User: The target is human cytochrome c oxidase assembly factor 8 (COA8), and the binder is an antibody Fv.

Target: APERGAERRDTAPSGVSRFCPPRKSCHDWIGPPDKYSNLRPVHFYIPENESPLEQKLRKLRQETQEWNQQFWANQNLTFSKEKEEFIHSRLKTKGLGLRTESGQKATLNAEEMADFYKEFLSKNFQKHMYYNRDWYKRNFAITFFMGKVALERIWNKLKQKQKKRSN

Starting design: VH: EVQLVESGGGLVQPGRSLRLSCAASGFTFSSYGMNWVRQAPGKGLEWVSYISWSGGSTSYADSVQGRFTISRDNGKNSLYLQMNSLRAEDTALYFCAKDTEYGSWSFDYWGQGTMVTVSS VL: QSELTQPRSVSGSPGQSVTISCTGTSSNIGAGYDVHWYQQHPGKAPKLLISDNSNRPSGVPDRFSGSKSGNTASLTISGLQAEDEADYYCQSYDSSLDAYVFGTGTDVTVL

Structure prediction before any mutation:
């Protein structure tokens, strides 16, 4: 017999050029990738009888999603800006223009670009260490509250079964 | 060292408007939700408004809904409260308060407050 | 506005223990929302003393402890000292108001 397995999250309608969540969704759903962070947002359903523990979990997940999206949006912008500055600086040092004869942006070879990637990672090492620490702290907290919510739901089902049997 | 410095308080007549500011330093301002909490002279604390870290979510106490607007500028590390249609009962010391780190709905750092007096 | 109920004042001699109660309703503490405690000295901003019912932030002396049961939370100050003379506020969340709510405040006096 078919079982009610893990509920599949709703996805954004096909062909949507920008995010437009359903007004009456009864489930969490996942939107298209954010332009700047390249992360998919989750839009959380708020049930009518949300417990304080469930609300705390939902808000923590929402806040963590926003935090993660902001970090990667900032890193992506910083990466693009510093990459362009590195290329321009190296081209200037070589006495070359910023564009080829065909009008396309001039580039550096793979070996030269490897220097940029190495410098970028070294320069941002501490920032990524703090991000990783905070990521683990946030995900540990989320996992902890998910466990507490699961236990709360089991306990509530047991209490309802006990009431029915005592009648 | 976390610092929150409120400004913009003063004496105003009922019905007028006032804009409060809170300058933040010593922490990553853009990572935390922020609140306004007020205290009338000789009275207790009253939560006024909340804004999420990005500014995408706000909420207000019933007593100020529709009259006050909370906002933030993460580029300037600043929190704002626009107070319109002020009433005598809005007279209070207004505190800027930072949300605690993850999993808590408490306020771990507070400014010293800016006084708003609404008197005819 | 909804407020959590606290005694107006409590007092004790140095070295004694005092307990401050914070009583809510079924839409806040009784619904299972956490309780936080703040200390406010005269002319100063509030300071977070206890979070999440019983968690003591760094720098808060271990003579401060918190607990919660049913609709009521308690702050206990063991070994009362002169510098503990202040106003104390509890705080929670109220689902019917969709708002943070503070207690009425308690003036602690050291005799």
């Amino acid at each position: 017999a078919p079982e009610r397995g893990a509920e599949r999250r709703d996805t954004a309608p096909s062909g949507v050029s920008r995010f437009c969540p359903p007004r009456k969704s009864c489930h969490d759903w996942i939107g298209p990738p954010d332009k700047y962070s390249n992360l998919r947002p989750v839009h959380f359903y708020i049930p009518e009888n949300e417990s304080p523990l469930e609300q705390k979990l939902r808000k923590l997940r929402q806040e963590t999603q926003e935090w993660n999206q902001q970090f990667w949006a900032n890193q992506n912008l910083t990466f693009s800006k510093e990459k362009e500055e590195f290329i321009h600086s190296r081209l200037k040092t070589k006495g070359l223009g910023l564009r080829t004869e065909s009008g396309q942006k001039a580039t550096l070879n793979a070996e030269e670009m490897a220097d940029f990637y190495k410098e970028f990672l070294s320069k941002n090492f501490q920032k990524h260490m703090y991000y990783n620490r905070d990521w683990y702290k946030r995900n540990f907290a989320i996992t902890f509250f998910m466990g507490k919510v699961a236990l709360e739901r089991i306990w509530n089902k047991l209490k309802q079964k006990q009431k029915k049997r005592s009648n | 060292e976390v610092q929150l410095v409120e400004s913009g308080g003063g004496l105003v007549q009922p019905g007028r408007s006032l804009r409060l500011s809170c300058a933040a330093s010593g922490f990553t301002f853009s990572s935390y939700g922020m609140n306004w909490v007020r205290q009338a002279p000789g009275k207790g604390l009253e939560w006024v408004s909340y804004i999420s870290w990005s500014g995408g979510s706000t909420s207000y106490a019933d007593s100020v809904q529709g009259r006050f607007t909370i906002s933030r500028d993460n580029g300037k590390n600043s929190l704002y409260l626009q107070m319109n249609s002020l009433r005598a009962e809005d007279t209070a010391l207004y505190f800027c308060a930072k949300d605690t780190e993850y999993g808590s709905w408490s306020f771990d750092y507070w400014g010293q407050g800016t006084m708003v007096t609404v008197s005819s | 506005q909804s407020e959590l109920t606290q005694p107006r004042s409590v007092s004790g001699s140095p070295g004694q223990s005092v307990t401050i109660s914070c009583t809510g309703t079924s839409s806040n503490i009784g619904a299972g929302y956490d309780v936080h405690w703040y200390q406010q000295h005269p002319g100063k901003a509030p300071k977070l003393l206890i979070s999440d019912n019983s968690n003591r932030p760094s720098g808060v002396p271990d003579r401060f402890s918190g607990s919660k049961s049913g609709n009521t939370a308690s702050l206990t100050i063991s070994g009362l000292q002169a510098e503990d003379e202040a106003d104390y506020y509890c705080q929670s969340y109220d689902s019917s108001l969709d708002a943070y709510v503070f207690g009425t405040g308690t003036d602690v006096t050291v005799l």

What is the site like?

Model: It is helical, spanning target residues P52 to Q70 and Y130 to F145, and mixes charged, polar and hydrophobic side chains. All structures and outcomes here come from comparing computed models, not from measurement. Numbering is sequential along each chain. Binder residues are marked heavy or light, and the reference is the best design so far.

User: What does heavy G103->Y do?

Model: The starting design has no reliable placement on the target, so the glycine has no contacts to report. The calculation rates the mutant just as poorly. It cannot be placed either, and the start remains the reference.

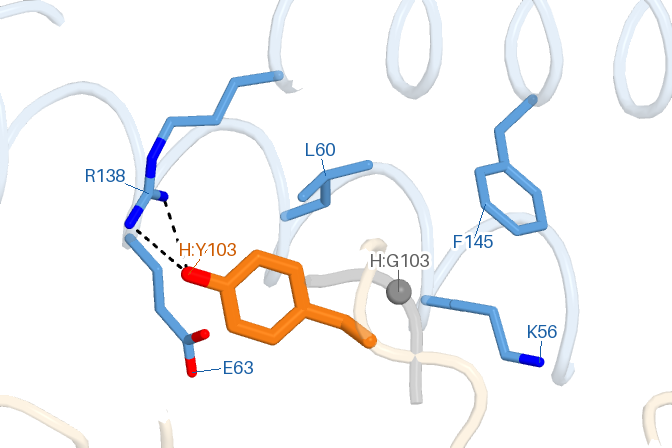
Heavy G103->Y is shown with the old residue gray, the new one orange, and target K56, L60, E63, R138 and F145 blue. Each close-up shows one of several predicted models, with close polar atoms joined by dashes; the text goes by what most predictions agree on, which may be fewer bonds.

User: And heavy W53->H?

Model: This CDR-H2 tryptophan likewise has no assignable contacts. The edit is predicted to be advantageous and is kept. The histidine rests against target E63 and W67, so a smaller residue may fit where tryptophan is too bulky.

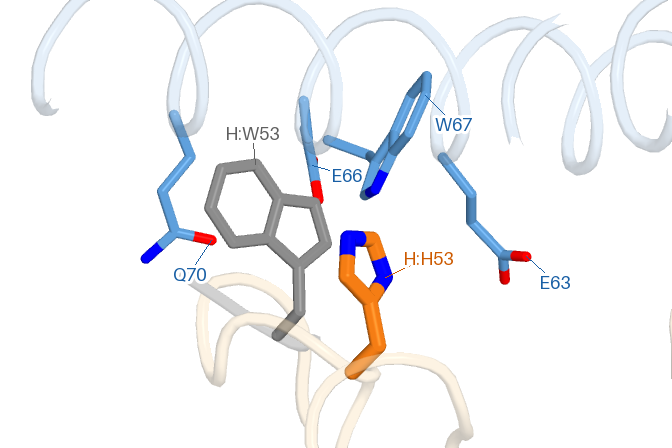
Heavy W53->H appears with target E63, E66, W67 and Q70.

User: What about heavy H53->S + heavy S106->Y?

Model: The histidine lies on target E63 and W67, while the CDR-H3 serine has no consistent partner. The calculation favors the pair, which becomes the reference. Heavy S53 hydrogen-bonds to target R138, and heavy Y106 stays unengaged. Heavy S52, heavy S57 and light Y33 gain contacts with target E63, E66 and Q55, respectively. A small polar residue may let CDR-H2 settle closer, though neither edit is isolated.

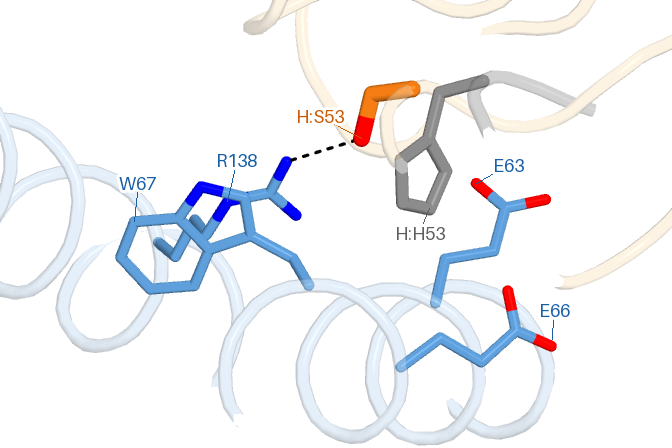
Heavy H53->S is drawn with target E63, E66, W67 and R138.

User: How does heavy W105->F + light Y33->T fare?

Model: The CDR-H3 tryptophan lies against target Q55, K56 and K59. The CDR-L1 tyrosine covers target P52 and Q55, hydrogen-bonding to the latter. This mutant is predicted to be severely damaging and is dropped. It has no dependable placement, suggesting that at least one of these large rings anchors the interface.

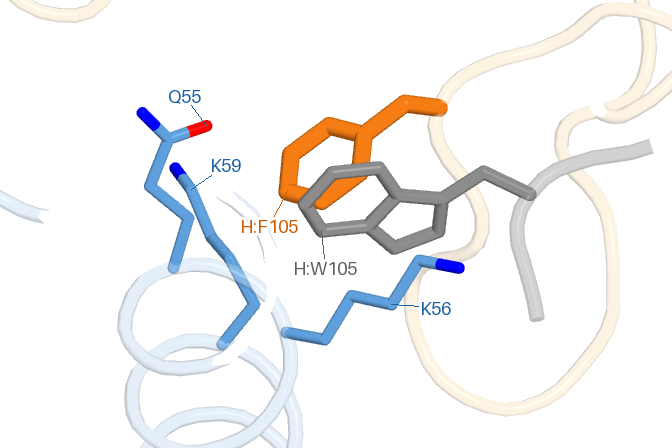
Heavy W105->F is shown with target Q55, K56 and K59.

User: What happens with heavy E101->Y + heavy Y106->S?

Model: Neither CDR-H3 residue consistently touches the target. The mutant is favored and carried forward. Heavy Y101 only grazes target K137, and heavy S106 remains free. Elsewhere, the heavy S31 backbone hydrogen-bonds to target R138 and light D52 forms a salt bridge with target K56, while heavy Y102 leaves target L60 and light Y93 leaves target Q55. The benefit may therefore be indirect.

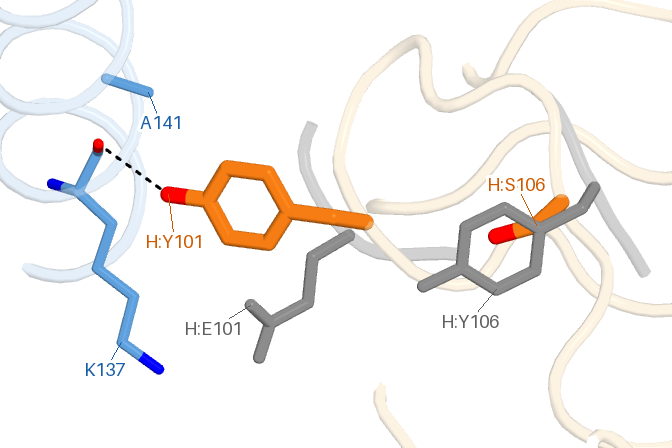
Heavy E101->Y + heavy Y106->S appears with target K137 and A141.

User: And heavy Y102->F + heavy S104->Y?

Model: In CDR-H3, the tyrosine leans on target K137 and the serine has no regular partner. The pair is predicted to be tolerated without gain, so the reference stands. Heavy F102 meets target F140 and A141, while heavy Y104 lies along target K59, L60 and E63, hydrogen-bonding to E63. Added contacts do not necessarily improve a design.

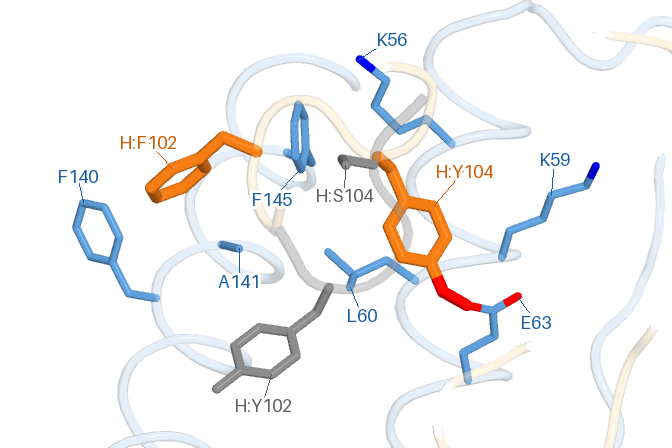
Heavy Y102->F + heavy S104->Y is shown near target K59, L60, E63, F140 and A141, with the old binder overlaid on the new pose.

User: What about heavy S59->E + heavy Y102->F?

Model: The CDR-H2 serine has no lasting contact, and the tyrosine again rests on target K137. The calculation sees little difference, and neither edit is kept. The glutamate finds no partner, while the phenylalanine sits against target D134, K137 and R138. The tyrosine hydroxyl appears dispensable.

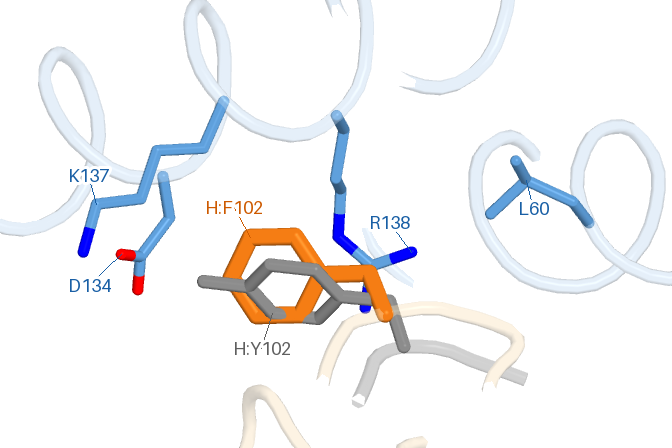
Heavy Y102->F is drawn with target L60, D134, K137 and R138.

User: What does heavy T100->Y do?

Model: This CDR-H3 threonine makes no stable target contact. Replacing it is predicted to be advantageous, giving a new reference. The tyrosine makes none either, so contacts do not explain the gain; the ring might support the loop's shape.

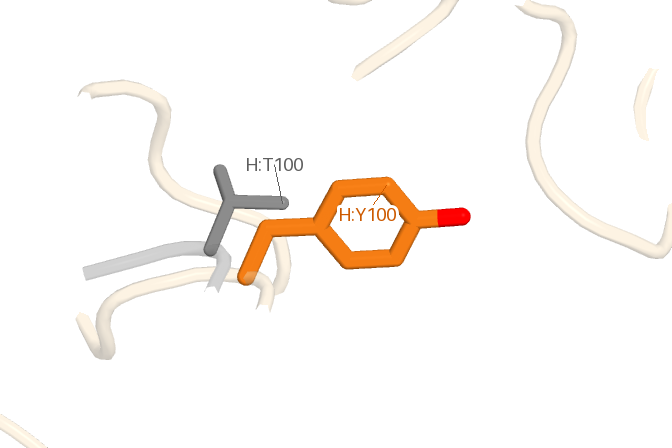
Heavy T100->Y is shown with no target residue near enough to draw.

User: How about heavy T28->E + heavy T58->K + heavy G103->M + light Y100->M?

Model: Heavy T28 in CDR-H1 hydrogen-bonds to target R133, and heavy G103 brushes target K56, L60 and F145. The other two, in CDR-H2 and CDR-L3, lack steady partners. The combination is disfavored and set aside. Heavy E28 forms a salt bridge with target R133, and heavy M103 presses on target K59 and L60. However, CDR-H2 rearranges: heavy S53 and heavy S54 gain bonds to target E63, while heavy Y50 loses its hold there and heavy S52 loses target E66. That exchange may outweigh the gains.

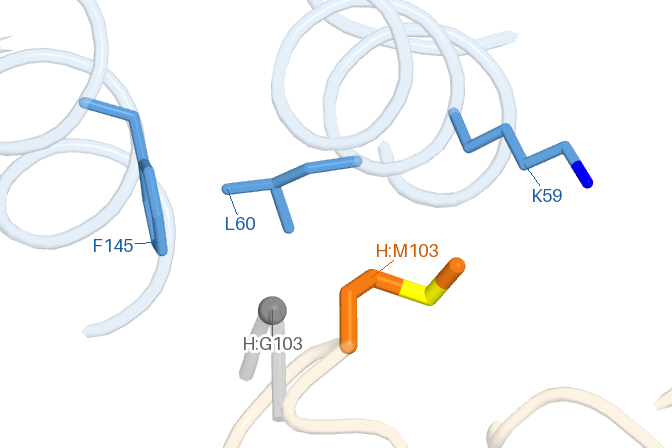
Heavy G103->M appears with target K59, L60 and F145.

User: And heavy S54->H + heavy G56->K + heavy S57->K?

Model: Both CDR-H2 serines hydrogen-bond to target E66, which the glycine skims, and heavy S54 also fits against target Q70. The calculation strongly disfavors this mutant, leaving the reference unchanged. The binder can no longer be placed reliably. Although lysine seems a natural partner for glutamate, this tight turn probably needs small residues.

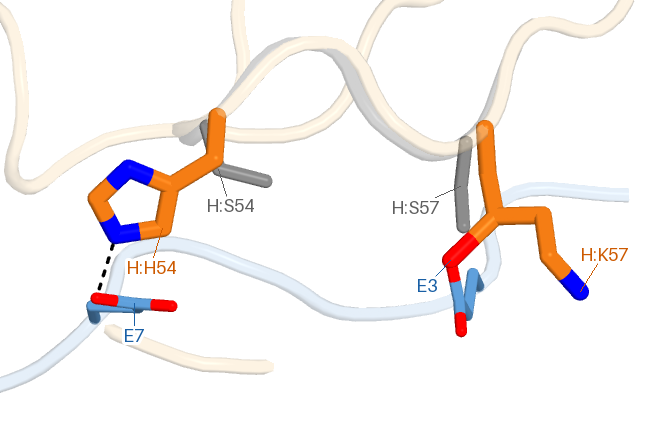
Heavy S54->H + heavy S57->K is drawn with target E3 and E7, with the old binder overlaid on the new pose.

User: What of heavy S59->E + heavy Y100->F + heavy Y101->E + light D98->E?

Model: None of these loop residues engages the target consistently in the reference. Together the edits are predicted to be advantageous, and all are kept. The replacements also lack firm contacts, but the heavy G103 backbone now hydrogen-bonds to target K56, and heavy Y102 trades a bond to target D134 for packing against target L60. A shift in CDR-H3 may be responsible.

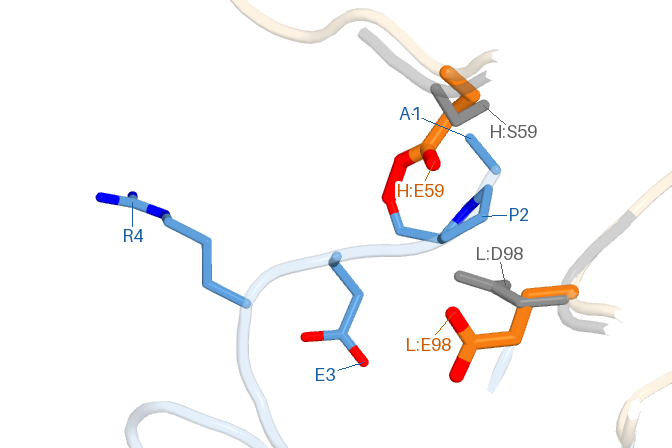
Heavy S59->E + light D98->E is shown with target A1, P2, E3 and R4.

User: What does light E98->D do alone?

Model: This CDR-L3 glutamate has no settled partner. The reversal is predicted to be tolerated, with no real change, so the reference keeps glutamate. Aspartate is equally unengaged, suggesting that the preceding gain comes from the heavy chain edits.

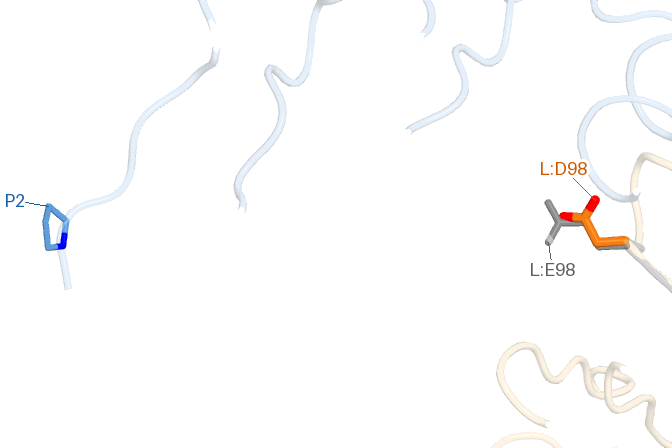
Light E98->D appears with target P2.

User: And heavy S30->L + heavy S31->R?

Model: In CDR-H1, heavy S30 just reaches target W67, and heavy S31 hydrogen-bonds to target R133 and D134. The pair is predicted to be damaging and is discarded. The leucine finds no stable contact. The arginine forms a salt bridge with target D134 but sits near the positive target R133 and K137, so repulsion may outweigh that attraction. Heavy T28 also loses its bond to target R133.

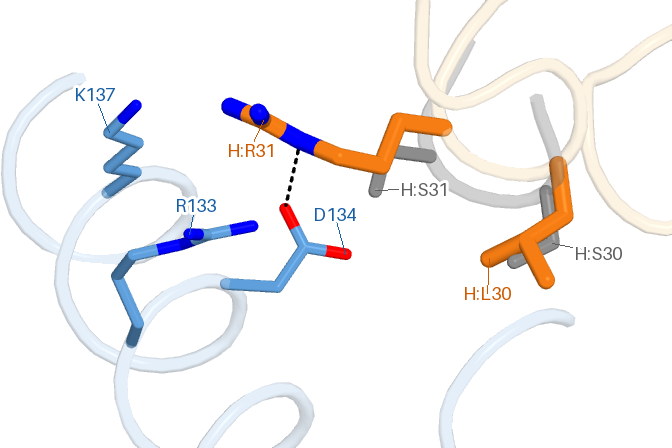
Heavy S30->L + heavy S31->R is drawn with target R133, D134 and K137.

User: What happens with heavy Y102->F + heavy S106->A + light Y100->H?

Model: Heavy Y102 lies against target L60, K137 and R138, while the other two have no persistent contacts. Favored by the calculation, this mutant becomes the reference. Heavy F102 covers target D134, K137 and R138, and the other replacements stay unengaged. Hydrogen bonds form from the heavy S31 backbone to target R138 and from heavy N74 to target Q70, while heavy S31 loses target R133 and heavy S57 loses target E66. Earlier mutants with heavy F102 bring no gain, so it cannot take sole credit.

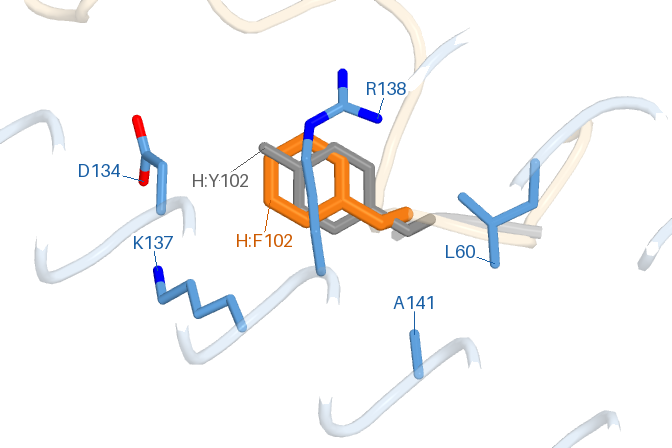
Heavy Y102->F is shown with target L60, D134, K137, R138 and A141.

User: Which design is best overall?

Model: This last reference is strongly favored over the start, and its predicted interface is confident. It carries heavy W53->S + heavy S59->E + heavy T100->F + heavy Y102->F + heavy S106->A + light D98->E + light Y100->H.

Final design: VH: EVQLVESGGGLVQPGRSLRLSCAASGFTFSSYGMNWVRQAPGKGLEWVSYISSSGGSTEYADSVQGRFTISRDNGKNSLYLQMNSLRAEDTALYFCAKDFEFGSWAFDYWGQGTMVTVSS VL: QSELTQPRSVSGSPGQSVTISCTGTSSNIGAGYDVHWYQQHPGKAPKLLISDNSNRPSGVPDRFSGSKSGNTASLTISGLQAEDEADYYCQSYDSSLEAHVFGTGTDVTVL

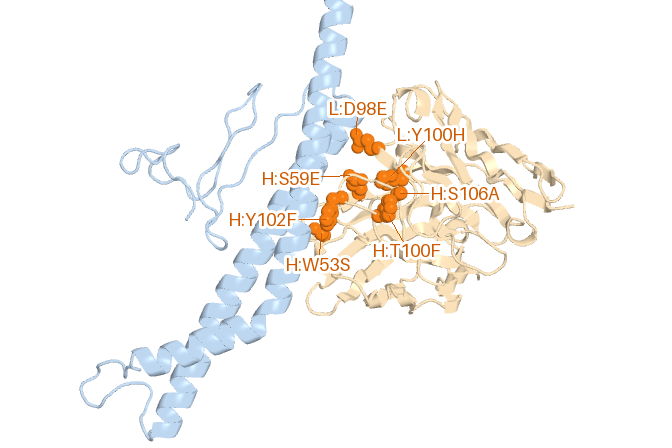
The whole complex shows the target pale blue, the binder pale orange and the side chains that differ from the start as orange spheres.

User: What does this target want from a binder?

Model: The predictions favor large aromatics at heavy W105 and light Y33, covering the target stretch from P52 to K59, and a ring at heavy 102 against target D134, K137 and R138. Acidic residues complement the lysines: in the final model, light D34 and light D52 pair with target K56, and heavy E59, initially unengaged, pairs with target K59.

They also favor small hydrogen-bonding residues. Heavy T28, heavy S31 and heavy S53 meet target R133, D134 and R138, while heavy S52 and heavy S54, supported by heavy Y50 and framework heavy N74, meet target E63, E66 and Q70. An aromatic at heavy 100 appears to help without direct contact.

The predictions argue against tryptophan at heavy 53, bulky basic residues across heavy 54 to 57, leucine with arginine at heavy 30 and 31, and shrinking heavy W105 and light Y33 together.